Engineer: The target is peptide deformylase from a candidate division WOR-3 bacterium: MKTPRLKLKNHQSLTKNQDKMEKKPKLLIYPHPLLRKQALPIKKIDEKIFQLVERMKRTLFFYEGLGLAANQIGVLKSIFIVNLSGDKEKPKILAVINPQIVEKDGEVEDYEGCLSIPNVREIVVRPKRVIIKGISLDEKETILEGKGLLARCFLHEYDHLCGILFIDHLSELRKKFILNQLK

The starting binder is a nanobody, numbered sequentially rather than by an antibody scheme: QVQLVESGGGLVQAGGSLRLSCAASGFTVSTNPAGWYRQAPGKEREFVAAIGGRRGSTYYADSVKGRFTISRDNAKNTVYLQMNSLKPEDTAVYYCAVRRPWSPGSFGYDEYWGQGTQVTVSS

A model of the two together, with the target as the first chain:
Amino acid sequence: MKTPRLKLKNHQSLTKNQDKMEKKPKLLIYPHPLLRKQALPIKKIDEKIFQLVERMKRTLFFYEGLGLAANQIGVLKSIFIVNLSGDKEKPKILAVINPQIVEKDGEVEDYEGCLSIPNVREIVVRPKRVIIKGISLDEKETILEGKGLLARCFLHEYDHLCGILFIDHLSELRKKFILNQLK
Amino acid sequence: QVQLVESGGGLVQAGGSLRLSCAASGFTVSTNPAGWYRQAPGKEREFVAAIGGRRGSTYYADSVKGRFTISRDNAKNTVYLQMNSLKPEDTAVYYCAVRRPWSPGSFGYDEYWGQGTQVTVSS
């Protein structure tokens, strides 16, 4: 459920020993080819899916992200996670399995970034409001309404599952300029 | 401990000009997004203009394009809004807002607002 805060003092020595034996979480960086692949539907929510979500949460928190799609850690399964609170200090992480866009409404321009394309922030037009449908980890159908930043996050993460990156919403000239700066 | 102080508002006749300033402390304007918003009585707060992080790309609401210019002075850590050809419908409280991304790749952010400065455009 909720990710423990990074302020757990009494577990510092144990966490430090784990850090010596563990690598920082793997995150795929553009232009890694798996970022362009379509995720496959999840047919069975089993221990592998729970372990996947824990990897995704650890990766999200390490890189201080608002959301993360499985594609970004090299797993082509139709699942993303999102911090529903929008608050880094009091996160409320939800996993959405096999998401579908049900409804989109309005338009808003705002900055967007991606953990897989670091140091790039661009204005992207997205719907103001979105309704998504998917399956939660407890195998129940979930219908979520997102507005503003949350709507943007839902659509951003959904795009990842389709092999679409936020820079694809820019003009070809602007996209080319940005990609040249990424070397 | 971010503080934003708007100034430069006032009463001006239609067709006139004003320059708003947003002085920031505890926050660096040269590398982080900043913007201007406005709220007229009885209306929702609306976007006016924004200036991006390090590259400084600018964005404007359709209603102000060609009349308003957002800029910044990194040495003074200040964001400006030059408002020309003012119209009575520009009358509002103008707010400065800045955003601090959680990390370089995240579009999650902390957002900070100023107290607002009144702009009144008379016929």
């Amino acid at each position: 459920m909720k990710t423990p805060r990074l302020k757990l003092k009494n577990h510092q020595s144990l966490t430090k020993n784990q850090d010596k034996m563990e690598k920082k979480p793997k995150l795929l960086i553009y232009p890694h080819p798996l970022l362009r692949k379509q995720a496959l539907p999840i047919k069975k929510i089993d221990e592998k899916i729970f372990q996947l979500v824990e990897r995704m949460k650890r990766t999200l928190f390490f890189y201080e992200g608002l959301g993360l799609a499985a594609n970004q850690i090299g797993v082509l399964k139709s699942i993303f996670i999102v911090n529903l609170s929008g608050d880094k200090e009091k996160p409320k992480i939800l996993a959405v399995i096999n998401p579908q866009i049900v409804e989109k409404d309005g338009e808003v321009e705002d900055y967007e970034g991606c953990l897989s394309i670091p140091n790039v922030r661009e204005i992207v037009v997205r719907p103001k409001r979105v309704i998504i449908k998917g399956i939660s980890l407890d195998e129940k159908e979930t219908i979520l309404e997102g507005k503003g930043l949350l709507a943007r996050c839902f659509l951003h993460e959904y795009d990842h599952l389709c092999g679409i990156l936020f820079i694809d919403h820019l003009s070809e000239l602007r996209k080319k300029f940005i990609l040249n700066q990424l070397k | 401990q971010v503080q934003l102080v708007e100034s430069g508002g006032g009463l001006v006749q239609a067709g006139g000009s004003l320059r708003l300033s947003c002085a920031a402390s505890g926050f660096t304007v040269s590398t982080n997004p900043a913007g201007w918003y406005r709220q007229a009585p009885g209306k929702e707060r609306e976007f006016v203009a924004a200036i991006g992080g390090r590259r400084g790309s600018t964005y404007y609401a359709d209603s102000v394009k060609g009349r308003f210019t957002i800029s910044r002075d990194n040495a003074k850590n200040t964001v400006y809004l030059q408002m020309n050809s003012l119209k009575p419908e520009d009358t509002a409280v103008y707010y400065c807002a800045v955003r601090r991304p959680w990390s370089p790749g995240s579009f999650g952010y902390d957002e900070y607002w100023g107290q607002g400065t009144q702009v009144t455009v008379s016929s």

Where does it sit?

Analyst: Its CDR3 loop reaches the target's Tyr63 to Leu66 stretch, Cys114, Leu115 and the helix bearing His156, while CDR1 and CDR2 meet target Tyr111. All structures and binding effects here come from prediction, not laboratory measurement.

Engineer: Take arginine in place of Gly105 and valine in place of Gly108. Gly105 makes backbone hydrogen bonds with target Cys114 and Leu115; Gly108 grazes Leu66. I say recognition suffers. True?

Analyst: True, predicted recognition suffers badly, and no reliable pose emerges. CDR3 may need glycine's smallness or flexibility at either position.

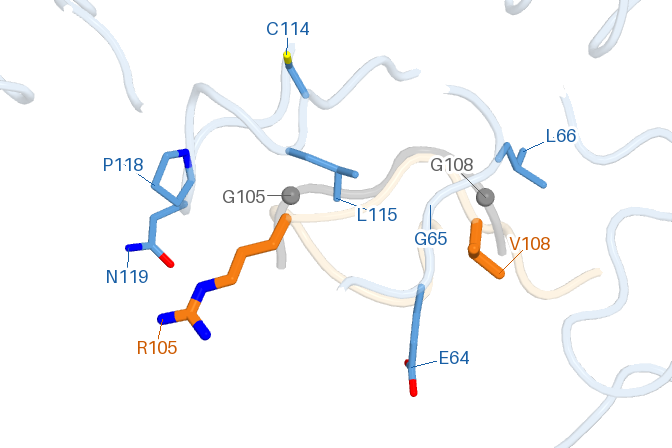
Arg105 and Val108 near target Leu66, Cys114 and Leu115, with old side chains gray, new ones orange and target residues blue. In every panel, a dashed line is a polar contact in that particular model; the text goes by what most predictions agree on, which may be fewer bonds.

Engineer: Is valine in place of Ser57, which brushes target Tyr111 and Arg174, beneficial?

Analyst: No, it is predicted to be very detrimental, leaving the placement uncertain. A small, neutral hydroxyl may suit this spot.

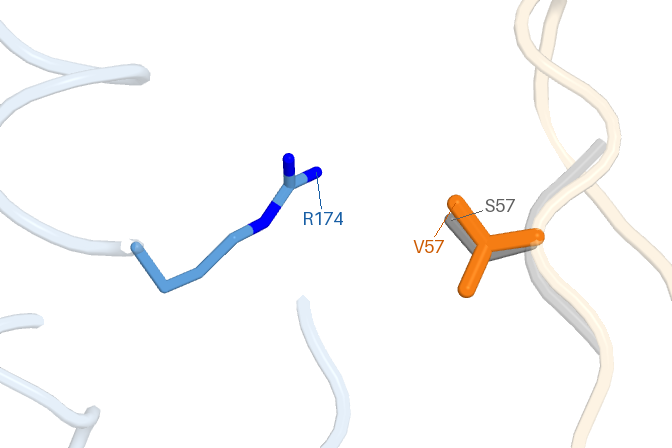
Val57 overlaid on the earlier pose, near target Arg174.

Engineer: What about glutamine in place of Arg99 and leucine in place of Pro101? Arg99 forms a salt bridge with target Asp110, and Pro101 rests against Arg121.

Analyst: Negative, strongly so in the prediction, with no dependable pose. Losing the charge pair is a plausible cause, though two things change.

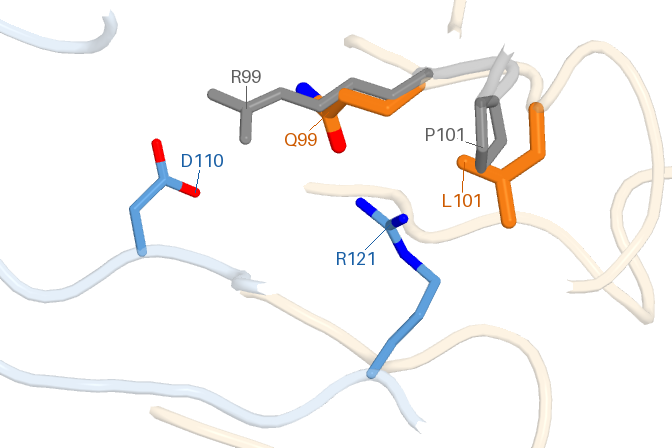
Gln99 and Leu101 overlaid on the earlier pose, near target Asp110 and Arg121.

Engineer: Suppose we put aspartate in place of Ser57, beside target Tyr111 and Arg174. What happens?

Analyst: Predicted binding decreases. The nanobody sits differently and Asp57 finds no lasting partner, so a nearby arginine apparently isn't enough to favor an acid.

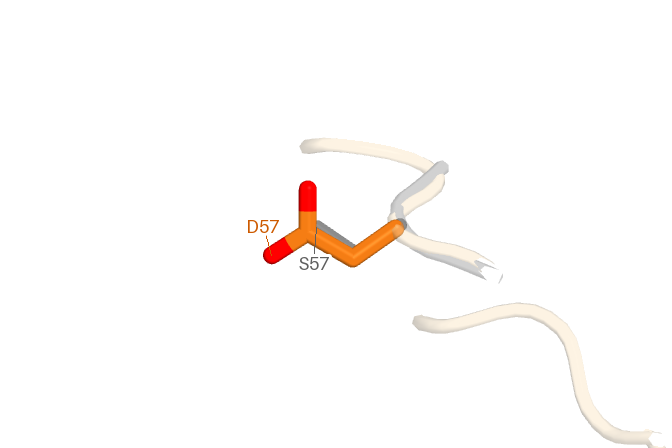
Asp57 with the old binder overlaid on the new pose, and no target residue close enough to draw.

Engineer: Phe107 lies against target Leu66, Glu112, Gly113, Leu149, Cys153 and His156. Methionine in its place would impair recognition. True?

Analyst: Not true; predicted recognition improves, and this becomes the baseline. Met107 gives up target Gly113 and Leu149, keeps the rest and adds Arg152. A flexible hydrophobic chain may fit this pocket better than a rigid ring.

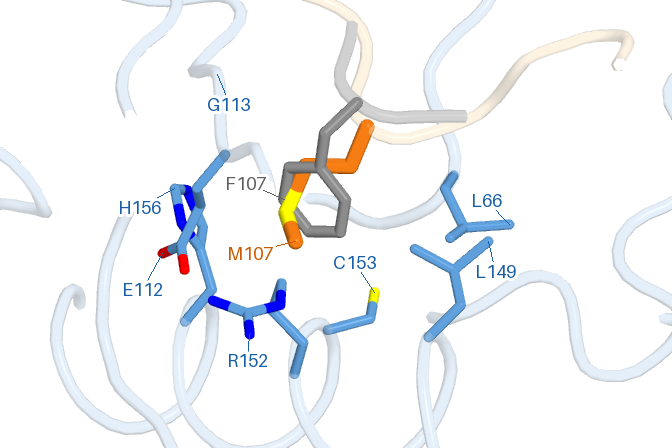
Methionine in place of Phe107 among target Leu66, Glu112, Arg152, Cys153 and His156.

Engineer: Does it help to have methionine in place of Pro33 and glutamine in place of Arg54? Pro33 contacts target Tyr111 and Arg121; Arg54 skims Asn119.

Analyst: No, expected binding drops sharply, without a credible pose. Compact proline may fit best there, but the glutamine could also be responsible.

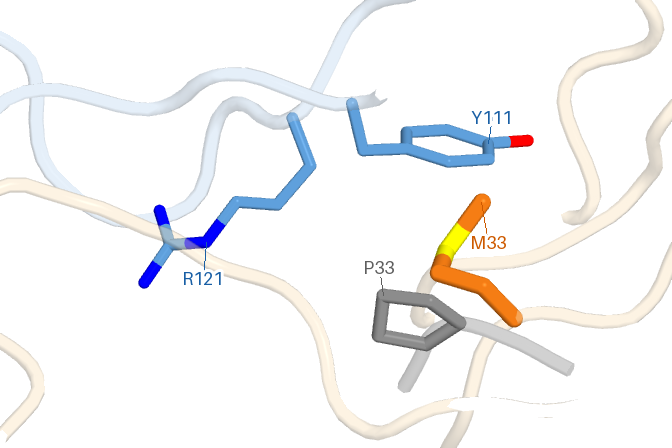
Methionine in place of Pro33 near target Tyr111 and Arg121.

Engineer: A verdict on leucine in place of both Ile51 and Pro101? Ile51's backbone hydrogen-bonds to target Tyr111, and Pro101 meets Arg121.

Analyst: Positive, as modelled, so both join the baseline. Leu101 still meets target Arg121, while Leu51 only grazes Tyr111. Binder Ser57 gains a backbone bond to Tyr111, Pro33 loses that residue, and Arg55 loses a salt bridge with target Glu122. These contacts don't explain the gain, but Leu101's acceptance casts suspicion on the earlier Gln99.

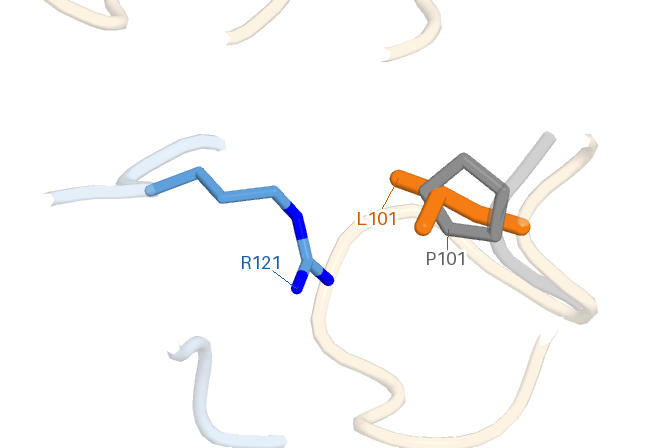
Leucine in place of Pro101 beside target Arg121.

Engineer: Now introduce serine in place of Pro104, which brushes target Asn119, and glutamine in place of the pocket-filling Met107. What follows?

Analyst: Predicted binding falls steeply and the pose shifts. Ser104 skims target Pro118, Asn119 and Arg121; Gln107 retains only Leu66 and His156. A polar amide may suit the pocket poorly, though serine could contribute.

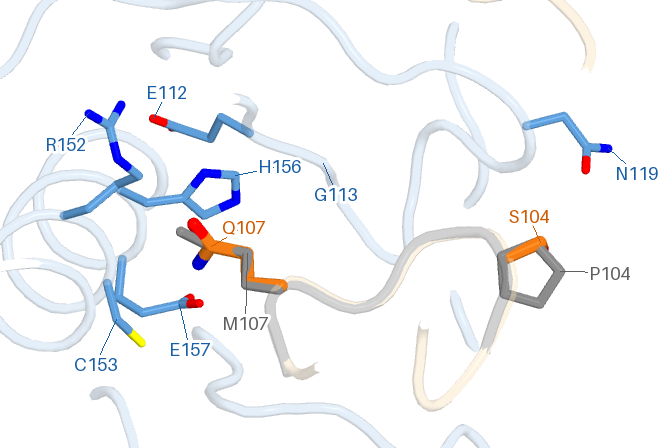
Gln107 and Ser104 with target Asn119, Arg152, Cys153 and His156.

Engineer: Then take only serine in place of Pro104, next to target Asn119. Recognition is impaired: true?

Analyst: True, severely, in the prediction. The pose moves and Ser104 hydrogen-bonds to target Lys140, outside the original site. Binder Ser57 and Tyr109 lose target Tyr111 and Leu149, respectively. Proline may brace CDR3 in this baseline, and Gln107 isn't needed to explain the previous loss.

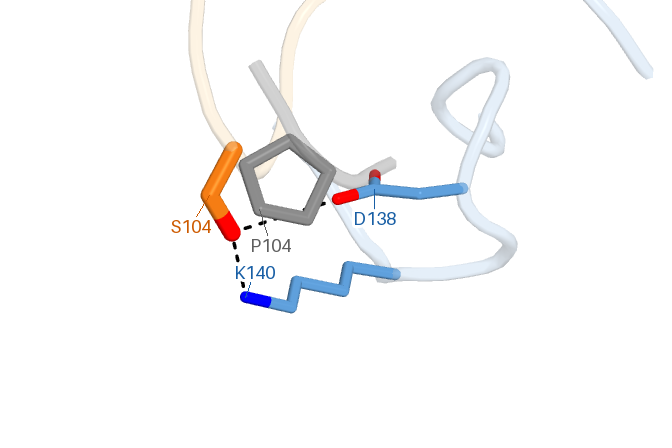
Ser104 near target Asp138 and Lys140, with the old binder overlaid on the new pose.

Engineer: Are serine in place of Pro33 and arginine in place of Gly105 beneficial? Pro33 touches target Arg121; Gly105 bonds to Cys114 and Leu115.

Analyst: No, they are computed to be highly detrimental, with no convincing pose. Arginine probably crowds that close backbone pairing, although it never appears alone.

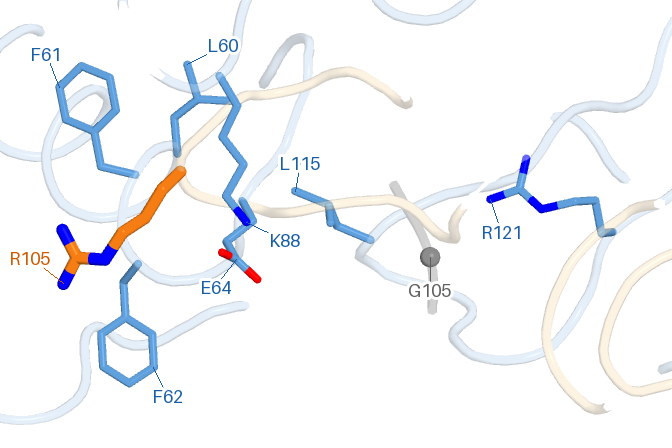
Arg105 overlaid on the earlier pose, near target Glu64, Leu115 and Arg121.

Engineer: Your verdict on serine in place of Tyr59 and proline in place of Gly108? Tyr59 lies against target Tyr111 and Ile123 and hydrogen-bonds to Glu122; Gly108 grazes Leu66.

Analyst: Strongly negative, by prediction, and the placement is unresolved. Serine may lack tyrosine's reach, or proline may distort CDR3.

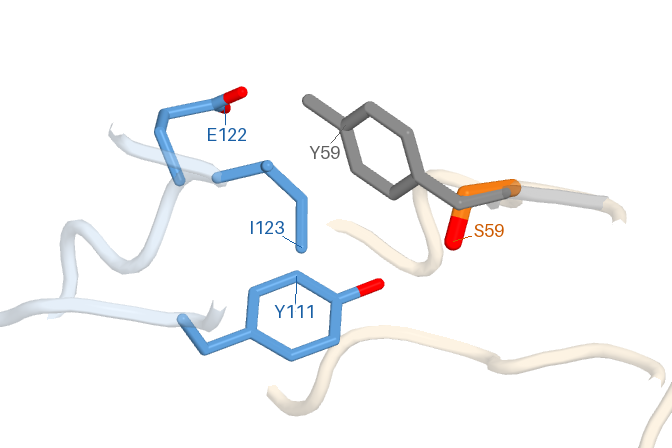
Ser59 overlaid on the earlier pose, near target Tyr111, Glu122 and Ile123.

Engineer: Say we combine proline in place of Gly52 with serine in place of Pro104. Gly52's backbone bonds to target Tyr111, and Pro104 brushes Asn119. What happens?

Analyst: Predicted binding increases, giving a new baseline. Pro52 nestles against target Tyr111 and Arg121, and Ser104 makes backbone hydrogen bonds to Asn119 and Arg121. Binder Ala50 gains a bond to Tyr111, while Arg54 and Arg55 engage Asn119. Since Ser104 alone is unfavorable, Pro52 may reshape CDR2 into a pose where serine's backbone NH, which proline lacks, becomes useful.

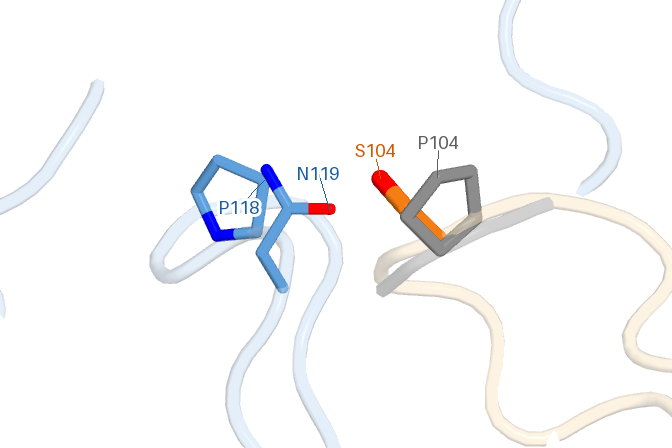
Serine in place of Pro104 beside target Pro118 and Asn119.

Engineer: Consider lysine in place of both Arg99 and Ser106. Arg99 pairs with target Asp110; Ser106 hydrogen-bonds to Glu64's backbone and Arg121. Recognition worsens: true?

Analyst: True, it is predicted to worsen greatly, with no trustworthy pose. Lysine keeps the charge at 99 but changes its geometry, and may be too long for 106.

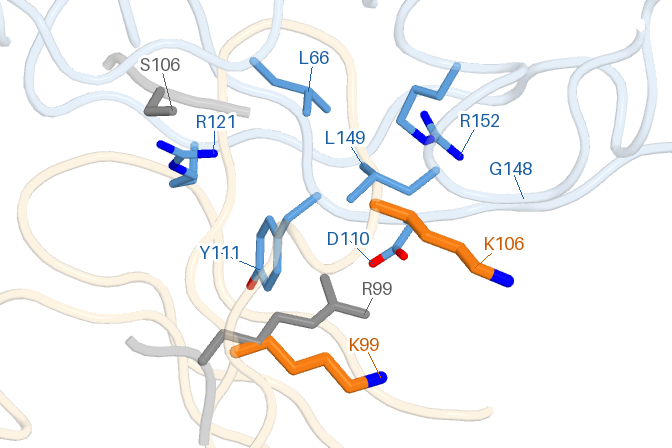
Lys106 and Lys99 overlaid on the earlier pose, near target Leu66, Asp110 and Arg121.

Engineer: Do glycine in place of Pro52 and aspartate in place of Tyr59 help? Pro52 contacts target Tyr111 and Arg121; Tyr59 now bonds to Glu109 and touches Ile123.

Analyst: No, modelled binding is far poorer and no clear pose remains. Aspartate could repel target Glu109, but restoring Gly52 also recreates the unfavorable setting for Ser104.

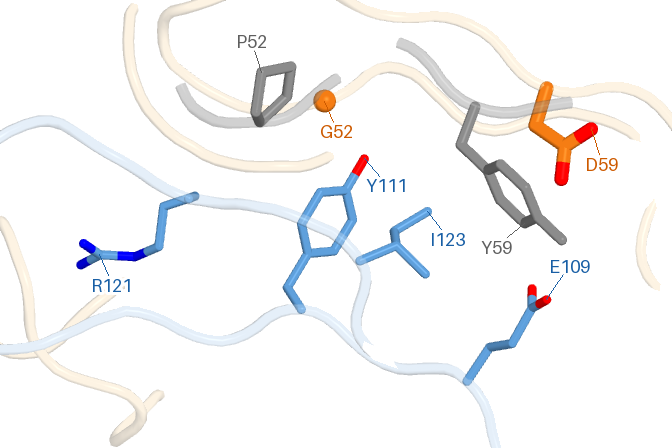
Asp59 and Gly52 with target Glu109, Tyr111, Arg121 and Ile123.

Engineer: Arginine in place of Ser106, which bonds to target Glu64 and Arg121?

Analyst: Negative, with a large predicted loss and no settled pose. As with lysine, a long cation probably fits badly in this tight spot near target Arg121.

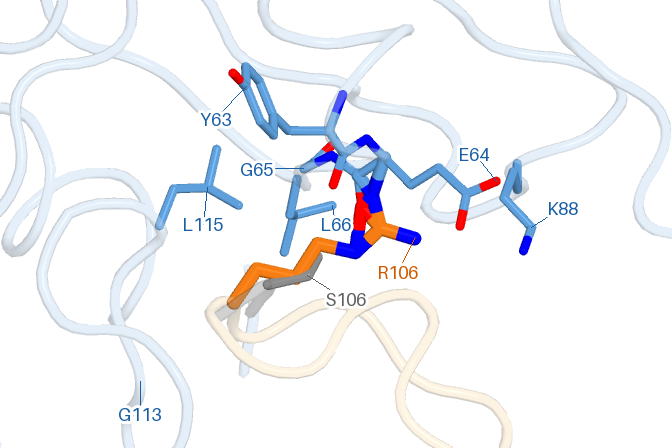
Arginine in place of Ser106 near target Tyr63, Glu64, Leu66 and Lys88.

Engineer: What if we introduce isoleucine in place of Thr58 and lysine in place of Tyr109? Thr58 skims target Tyr111, and Tyr109 covers Leu149.

Analyst: Expected binding decreases sharply, and the pose is uncertain. Swapping a ring for a charge beside leucine may be costly, though isoleucine isn't cleared.

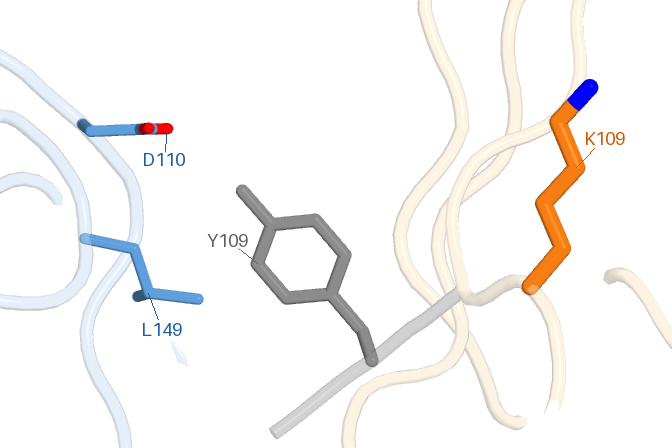
Lys109 overlaid on the earlier pose, near target Asp110 and Leu149.

Engineer: Restoring proline in place of Leu101, against target Arg121, would impair recognition. True?

Analyst: True, predicted recognition declines. Pro101 still touches target Arg121, but binder Pro33 and Pro52 no longer do, and Ser104 trades packing for further hydrogen bonding with target Asn119. Leucine earns its place here, perhaps by organizing the packing around Arg121.

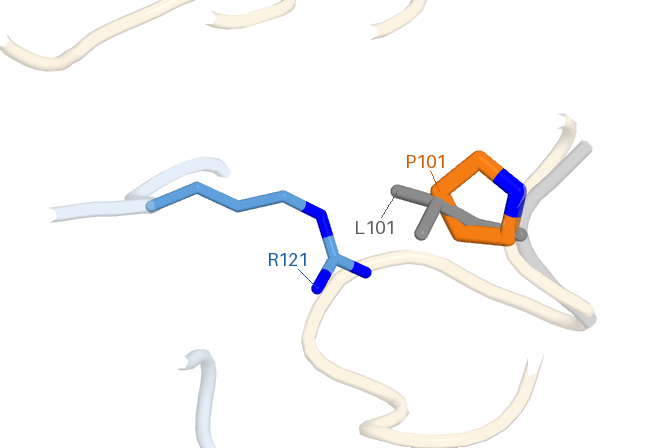
Proline in place of Leu101 beside target Arg121.

Engineer: Is lysine in place of Trp102 beneficial? The tryptophan spans target Glu64 to Leu66 and Gly86 to Lys88.

Analyst: No, it is predicted to be very detrimental. Lys102 merely brushes target Glu64 and Gly86. Binder Tyr109 loses target Leu149, while Tyr59 gains Arg174. Despite nearby acids, this patch seems to want a broad ring.

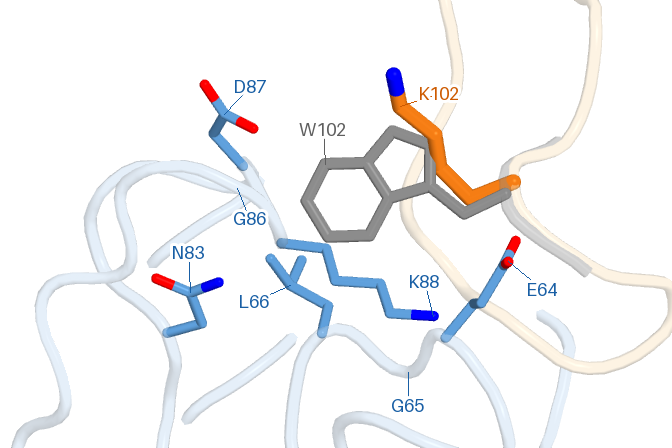
Lysine in place of Trp102 near target Glu64, Leu66, Gly86 and Lys88.

Engineer: Which design comes out best?

Analyst: The one carrying Leu51, Pro52, Leu101, Ser104 and Met107: QVQLVESGGGLVQAGGSLRLSCAASGFTVSTNPAGWYRQAPGKEREFVAALPGRRGSTYYADSVKGRFTISRDNAKNTVYLQMNSLKPEDTAVYYCAVRRLWSSGSMGYDEYWGQGTQVTVSS

Its modelled interface is confident, and its predicted binding far exceeds the starting nanobody's.

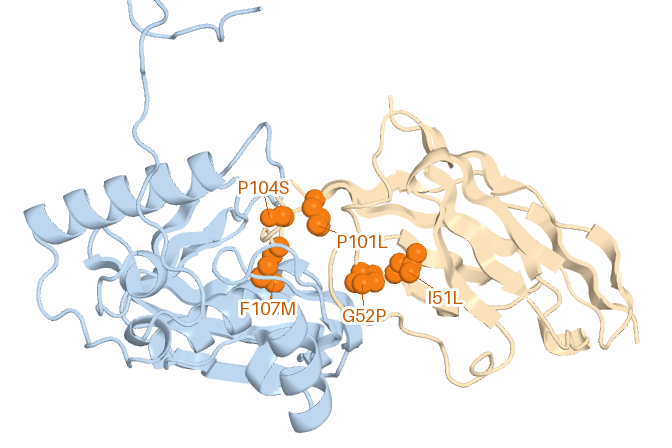
The final complex, target pale blue and binder pale orange, with side chains that differ from the start as orange spheres.

Engineer: So what does this target want?

Analyst: The predictions favor binder Trp102's broad ring across the target's two loops, flexible hydrophobic Met107 by target Cys153 and His156, and Leu101 against target Arg121. They favor small serines at binder positions 57 and 106, and Ser104 only alongside Pro52, where it bonds to target Asn119.

With evidence only from paired mutations, they also support keeping binder Gly105 for backbone pairing, Arg99 for target Asp110, Tyr59 and Tyr109 for packing, and Pro33 and Gly108 probably for loop shape. They disfavor long cations at 102, 106 and probably 105, and valine or aspartate at 57. A charge that looks complementary seems no substitute for fit.